The surface covered by this 88-residue minibinder was a helical face of an antibiotic biosynthesis monooxygenase from a Desulfobacterales bacterium, bordered by loops. It mixed greasy patches with charged and polar side chains, so a binder had to satisfy both. Every structure described here was modelled, and whether a change strengthened or weakened binding was likewise computed, never confirmed by measurement. Each substitution was tried on the best design so far, called the parent sequence.

Target sequence: MAAKILIKRQFSEGQAGEIFSLLNKLRTKARNQQGYITGETLQEHNNPQKKLVIGTWEHIDNWFTWKESTERRQLEAMLEIYQEGPTEYGEYVSVSK

Starting binder sequence: MSQEEEIKDLEEFAEFLLQILKMLKREASDDEEFEKAAEKLIDDVEDVLEAIKSVNSSKQAGKILKILEEISADIKALNRKIRRKRRR

On the target, the helical part of the site included L22, T70, E71, R73, Q74, A77, M78, E80, I81 and Y82, while S12, Q15, Q83, E84, G85 and P86 lay in loops. The starting binder met it with two helices. From its first helix, F13 lay against the target's Q74, A77 and M78, F16 against L22, M78 and Y82, and I20 against Y82, while D9 sat near the target's E71, a negative charge facing another. From its third helix, L65 touched T70 and Q74, E69 formed a salt bridge with R73, I75 met I81, and K76 paired with E80 while also hydrogen-bonding to the backbone of G85.

Trial 1 combined M to P at position 1, F to L at position 13 and L to V at position 65. In the parent sequence, M1, in the loop before the first helix, rested on the target's E71; F13 covered Q74, A77 and M78; L65 touched T70 and Q74. With all three substitutions flagged together, predicted binding was probably looser than the parent sequence's, which was kept. The model gave no reliable placement for the new residues. Two of the three swaps shortened a nonpolar side chain, which may have cost contact, but the trial could not say which mattered.

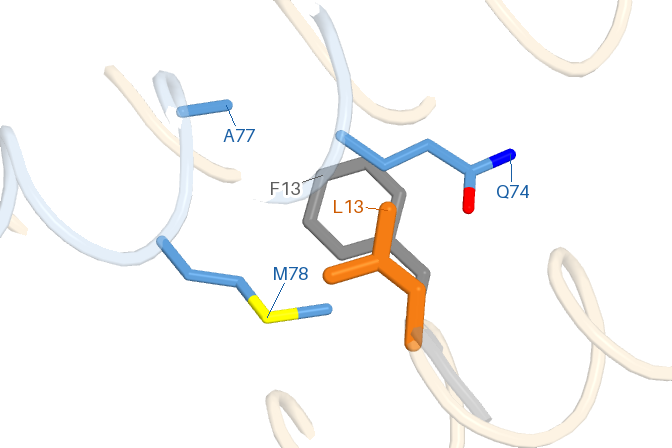
F to L at position 13, with the variant laid onto the earlier design's pose: old side chain gray, new one orange, target residues Q74, A77 and M78 blue. The close-ups each come from a single predicted structure, whose polar contacts are dashed; only those that persist from model to model count as bonds in the text.

Trial 2 made one substitution, K to E at position 63, in the binder's third helix. K63 had no steady contact with the target. The change seemed to help, by prediction, and E63 was carried forward. The new residue touched nothing on the target either. Elsewhere, the binder's R83 came to rest on the target's S12, and D9 was no longer close to E71. The swap reversed a charge, but the contacts do not show why that should have improved binding.

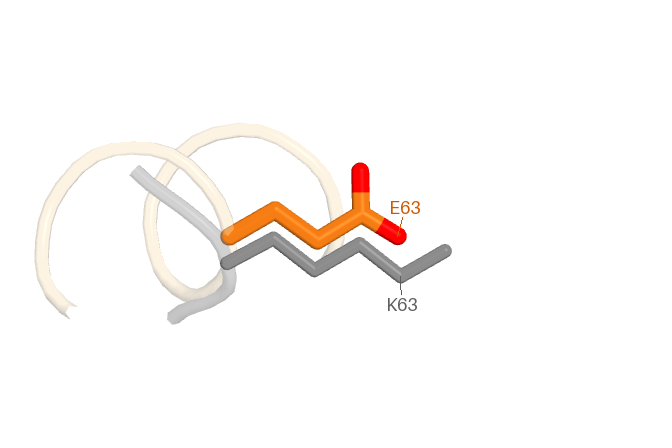
K to E at position 63, with no target residue close enough to be drawn.

Trial 3 paired D to L at position 9 with L to Q at position 65. D9, on the first helix, now only grazed the target's Q74; L65, on the third, lay against T70 and Q74. In the double variant, the bond with the target was predicted to be much stronger than in the parent sequence, and both substitutions were kept. L9 settled on the target's E71, and Q65 both touched Q74 and hydrogen-bonded to it. Two contacts disappeared: the hydrogen bond from the binder's S72 to the backbone of A77, and R83's contact with S12. A likely reason is that an acidic residue left an acidic neighborhood while a polar one met a polar partner, though the two effects were not separated.

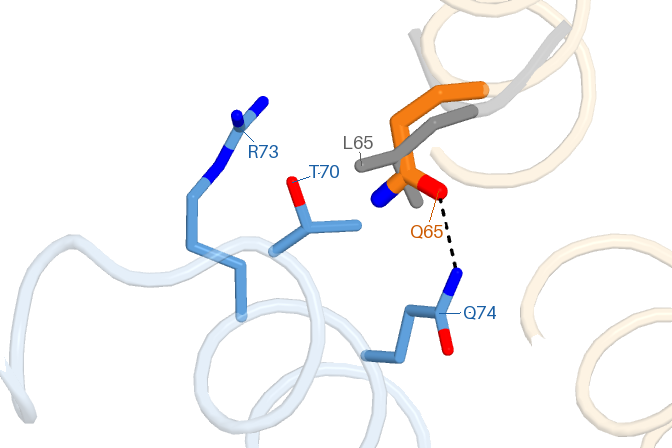
L to Q at position 65, with target residues T70, R73 and Q74.

Trial 4 joined L to F at position 9 with M to R at position 23, both on the first helix. L9 rested on the target's E71, while M23 brushed Q15, E18 and Y82. Placed in the parent sequence, the pair unfavorably shifted predicted binding, and by a wide margin, so neither was kept. F9 still touched E71, and R23 even gained a salt bridge with the target's E18, but the binder's K76 lost its own with E80. The bulkier ring at position 9 may have fitted poorly; the new charge pair, at least, did not make up the loss.

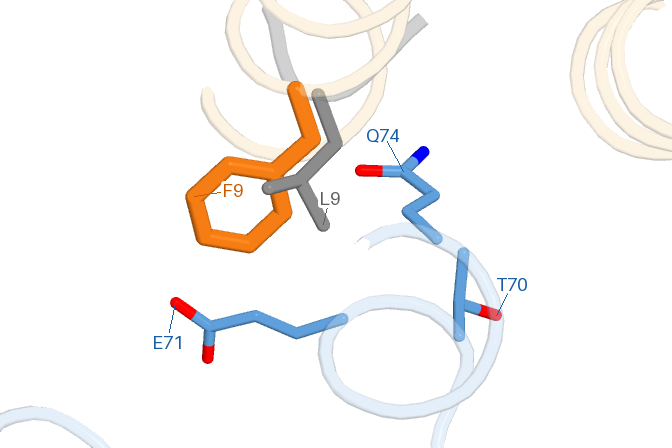
L to F at position 9, with target residues T70, E71 and Q74.

Trial 5 changed M to S at position 1, in the loop at the binder's start. By this stage M1 made only slight contact with the target's T70. Flagging this substitution: predicted binding was probably indistinguishable from the parent sequence's, which stayed in place. S1 had no steady contact at all. Little was touched before, so little was probably there to lose.

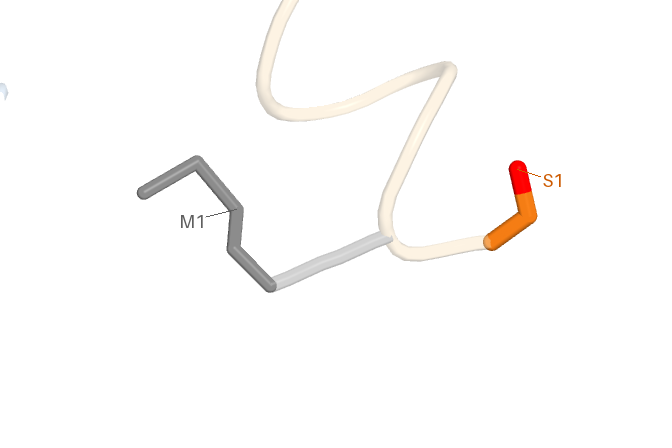
M to S at position 1, with the old binder laid onto the new pose and no target residue close enough to be drawn.

Trial 6 put two tryptophans on the first helix: F to W at position 16 and I to W at position 20. F16 covered the target's L22 and M78, and I20 covered I81 and Y82. The double change seemed to help, according to the prediction, and both tryptophans were carried forward. W16 now lay on M78, I81 and Y82; W20 kept I81 and Y82 and added a hydrogen bond to Y82. Q65 also reached T70, although the binder's N79 lost hydrogen bonds to Q15 and to the backbone of I81, and R83 left Q15. Larger aromatic surface probably suited this greasy patch, but the trial did not show which tryptophan was responsible.

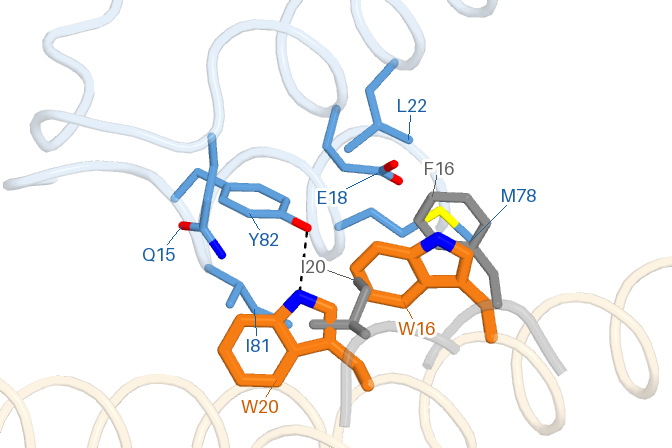
F to W at position 16 and I to W at position 20, with target residues Q15, E18, L22, M78, I81 and Y82.

Trial 7 combined L to F at position 9 with W to F at position 16. L9 lay on the target's E71, and its backbone hydrogen-bonded to Q74; W16 covered M78, I81 and Y82. In this variant, the bond with the target was predicted to be far weaker than in the parent sequence, which was retained. F16 kept all three of W16's contacts, and F9 still touched E71, but the backbone hydrogen bond to Q74 was gone. That loss points toward position 9, as an inference only, since both residues changed at once.

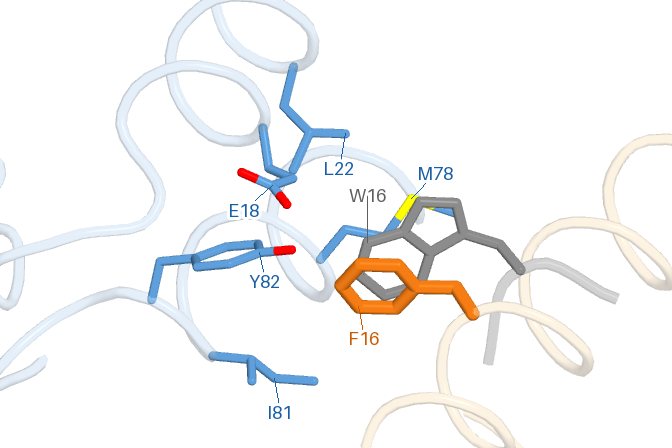
W to F at position 16, with target residues E18, L22, M78, I81 and Y82.

Trial 8 changed three first-helix residues: L to I at position 9, F to M at position 13 and M to I at position 23. L9 touched E71 and hydrogen-bonded to Q74 through its backbone, F13 covered Q74, A77 and M78, and M23 had no steady contact. Placed in the parent sequence, the trio unfavorably shifted predicted binding by a large amount, and none was kept. No dependable pose emerged for the new residues. Losing the aromatic ring at position 13 is a plausible cause, but the other changes cannot be excluded.

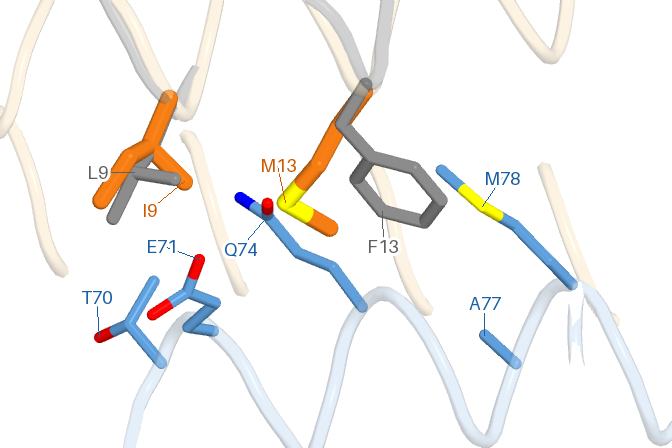
F to M at position 13 and L to I at position 9, with the variant laid onto the earlier design's pose and target residues T70, E71, Q74, A77 and M78.

Trial 9 introduced D to K at position 43, on the second helix, and Q to E at position 60, on the third. Neither old residue had a steady contact with the target. Flagging the pair: predicted binding was probably indistinguishable from the parent sequence's, and the parent stayed. K43 and E60 made no steady contact either, which fits a change of charge away from the interface.

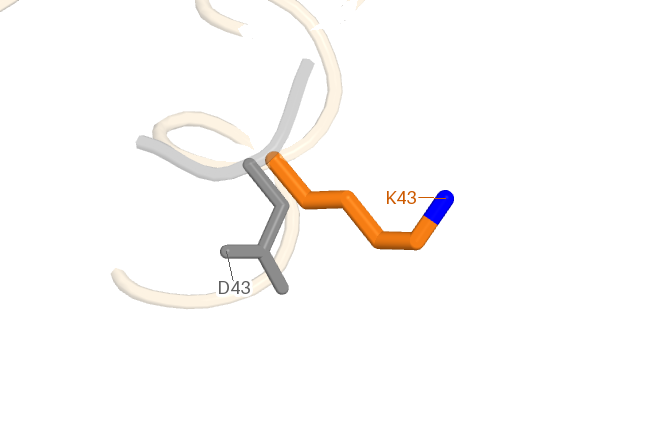
D to K at position 43, with no target residue close enough to be drawn.

Trial 10 tested F to P at position 13 alone. F13 sat in the middle of the first helix's contacts, against the target's Q74, A77 and M78. The change seemed to hurt badly, by prediction, and was dropped. P13 had no trustworthy placement. Proline commonly disrupts helices and also lacks phenylalanine's broad ring, so either shortcoming could be to blame.

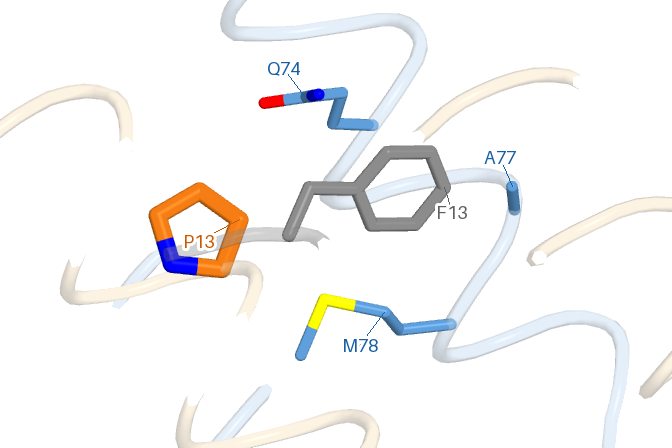
F to P at position 13, with target residues Q74, A77 and M78.

Trial 11 replaced S with A at position 72, on the third helix. S72 had only light contact with the target's A77 and I81. In the variant, the bond with the target was predicted to be as strong as in the parent sequence, which nevertheless remained the reference. A72 kept the same light contacts. The serine's hydroxyl was making no steady hydrogen bond by then, so its removal probably cost little.

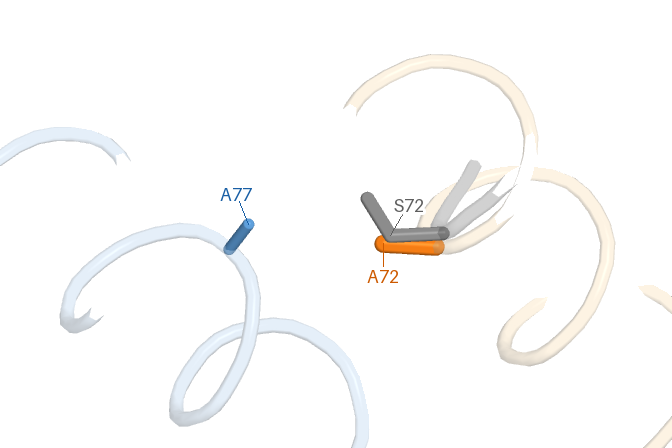
S to A at position 72, with target residue A77.

Trial 12 changed I to F at position 75, also on the third helix, where I75 lay against the target's I81. Placed in the parent sequence, this single substitution unfavorably shifted predicted binding by a large amount, and it was not kept. The model could not place F75 reliably. The space beside I81 was perhaps too tight for an aromatic ring.

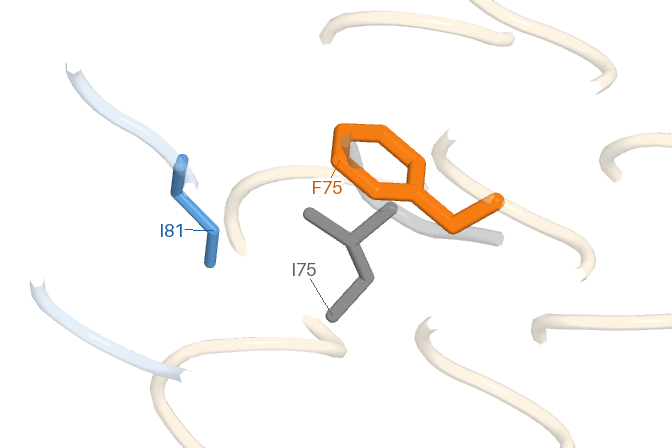
I to F at position 75, with target residue I81.

Trial 13 brought together W to F at position 16, M to K at position 23 and S to A at position 72. W16 covered the target's M78, I81 and Y82; M23 had no steady contact; S72 lightly touched A77 and I81. Flagging the trio: predicted binding was probably tighter than the parent sequence's, and all three were carried forward. F16 kept M78 and Y82, K23 skimmed Q15, and A72 behaved as S72 had. W20 gained contact with Q15, while Q65 let go of T70. The alanine had been neutral alone, so the gain probably came from position 16, position 23 or the combination; the contacts do not settle which.

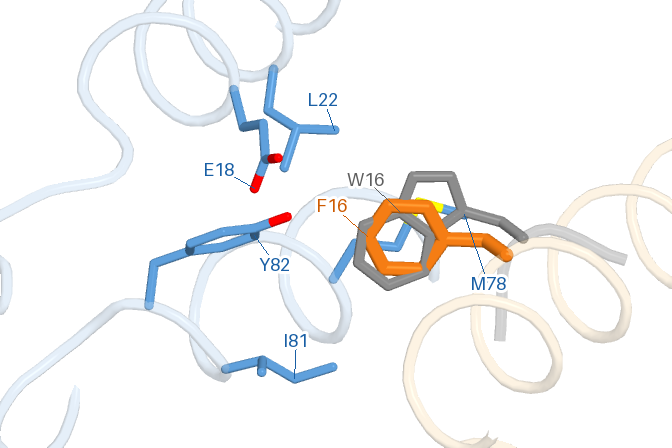
W to F at position 16, with target residues E18, L22, M78, I81 and Y82.

Trial 14 paired F to I at position 13 with R to Q at position 83, near the end of the third helix. F13 covered Q74, A77 and M78, while R83 hydrogen-bonded to the target's S12 and formed a salt bridge with E84. The double change seemed to hurt badly, as predicted binding went, and was dropped. The whole binder shifted: I13 now met I81, and Q83 touched the target's E13. W20's hydrogen bond to Y82 and Q65's to Q74 both vanished. Losing an aromatic ring and a positive charge may each have contributed.

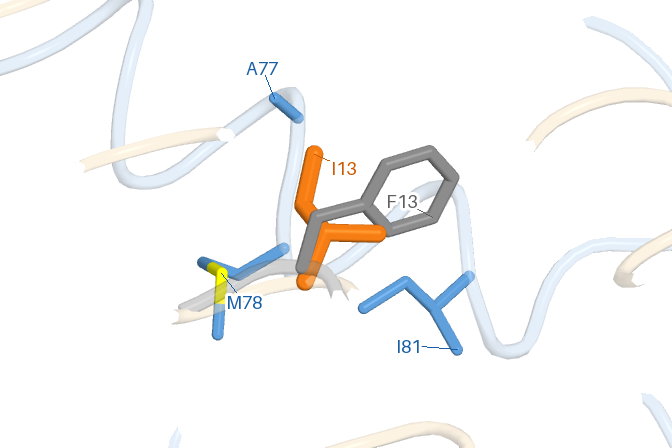
F to I at position 13, with the old binder laid onto the new pose and target residues A77, M78 and I81.

Trial 15 combined F to Y at position 16, A to K at position 72 and K to I at position 76. F16 lay on M78 and Y82; A72 grazed A77 and I81; K76 touched E80 and I81, formed a salt bridge with E80 and hydrogen-bonded to the backbone of G85. In the triple variant, the bond with the target was predicted to be far weaker than in the parent sequence, which was kept. None of the new residues had a dependable placement. Isoleucine cannot replace lysine's charge beside E80, a likely cost, though the other two changes may have added to it.

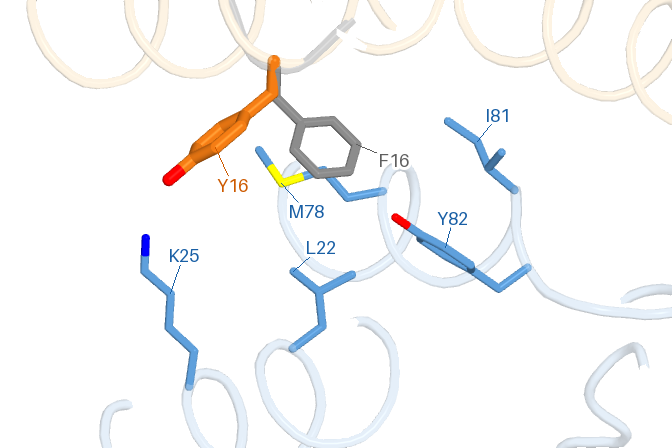
F to Y at position 16, with the variant laid onto the earlier design's pose and target residues L22, K25, M78, I81 and Y82.

Trial 16 shortened F to A at position 13 and changed I to M at position 75. F13 covered Q74, A77 and M78; I75 lay on I81. Placed in the parent sequence, the pair unfavorably shifted predicted binding by a large amount, and neither was kept. Neither new residue could be placed with confidence. Alanine is far smaller than phenylalanine and probably left much of that surface uncovered, but methionine's share remained unknown.

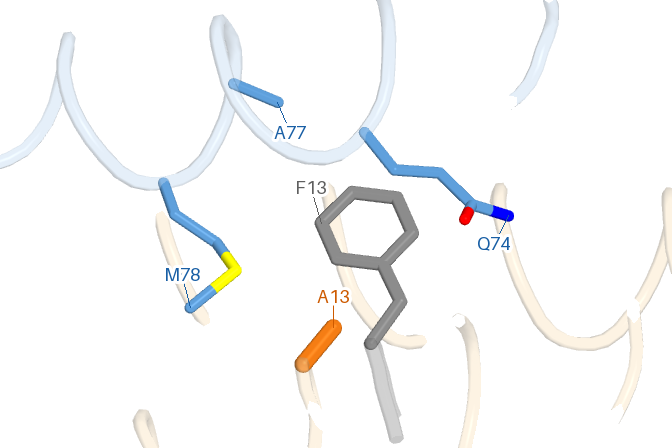
F to A at position 13, with target residues Q74, A77 and M78.

Trial 17 tested F to Y at position 13 alone, against the same Q74, A77 and M78. Flagging this substitution: predicted binding was probably much looser than the parent sequence's, which stayed in place. Y13 still touched all three target residues. Q65 regained T70, N79 hydrogen-bonded to the backbone of I81, and R87 formed a salt bridge with E84, while W20 lost its hydrogen bond to Y82 and K76 its bond to the backbone of G85. The contacts only partly explain so large a drop; the added polar hydroxyl may simply have suited this nonpolar spot poorly.

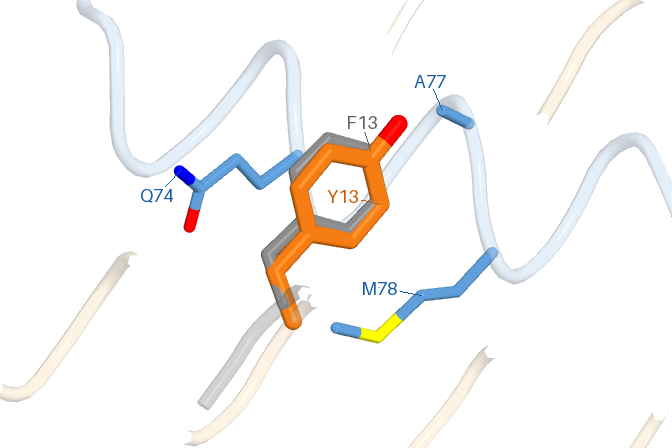
F to Y at position 13, with target residues Q74, A77 and M78.

The best design overall was the one from trial 13, predicted to bind far better than the starting sequence. It differed from the start by L9, W20, K23, E63, Q65 and A72; position 16 had returned to its original phenylalanine.

Final binder sequence: MSQEEEIKLLEEFAEFLLQWLKKLKREASDDEEFEKAAEKLIDDVEDVLEAIKSVNSSKQAGEIQKILEEIAADIKALNRKIRRKRRR

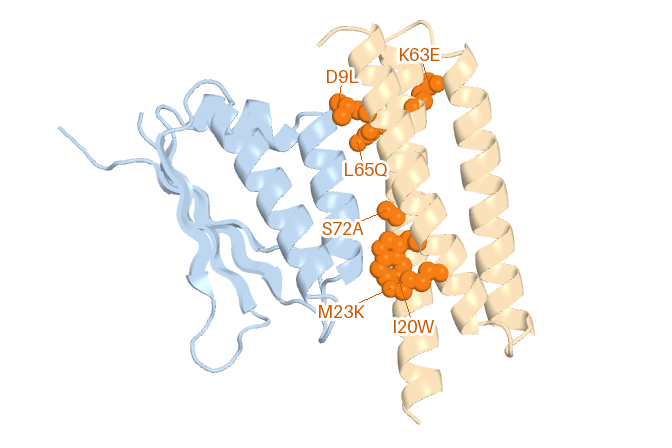
The whole final complex, with the target pale blue, the binder pale orange, and the side chains that differ from the start shown as orange spheres.

What this target wanted, as far as the predictions favor anything, was a nonpolar ridge on the binder's first helix flanked by well-matched polar and charged residues on its third. Position 13 gave the clearest lesson: phenylalanine was favored against Q74, A77 and M78. Proline and tyrosine each lowered predicted binding sharply on their own, and leucine, methionine, isoleucine and alanine all appeared in losing combinations. Position 16 favored a large aromatic residue, with phenylalanine and tryptophan both found in improved designs, while position 20 favored tryptophan beside I81 and Y82. Leucine was the best choice seen at position 9, near E71; phenylalanine there accompanied two large losses, though never alone.

On the third helix, the predictions favor glutamine at position 65, facing Q74, and isoleucine at position 75, against I81, where phenylalanine alone was costly. They also favor keeping the charged partners: E69 for R73, K76 for E80, and R83 for E84. E69 was never varied, and K76 and R83 were changed only alongside other residues, so that advice rests partly on their contacts. The things to avoid are a negative charge near E71, a smaller or more polar residue at position 13, and a ring at position 75. Positions 1, 43, 60 and 72 tolerated at least one substitution with little predicted effect, leaving them freer for other design needs.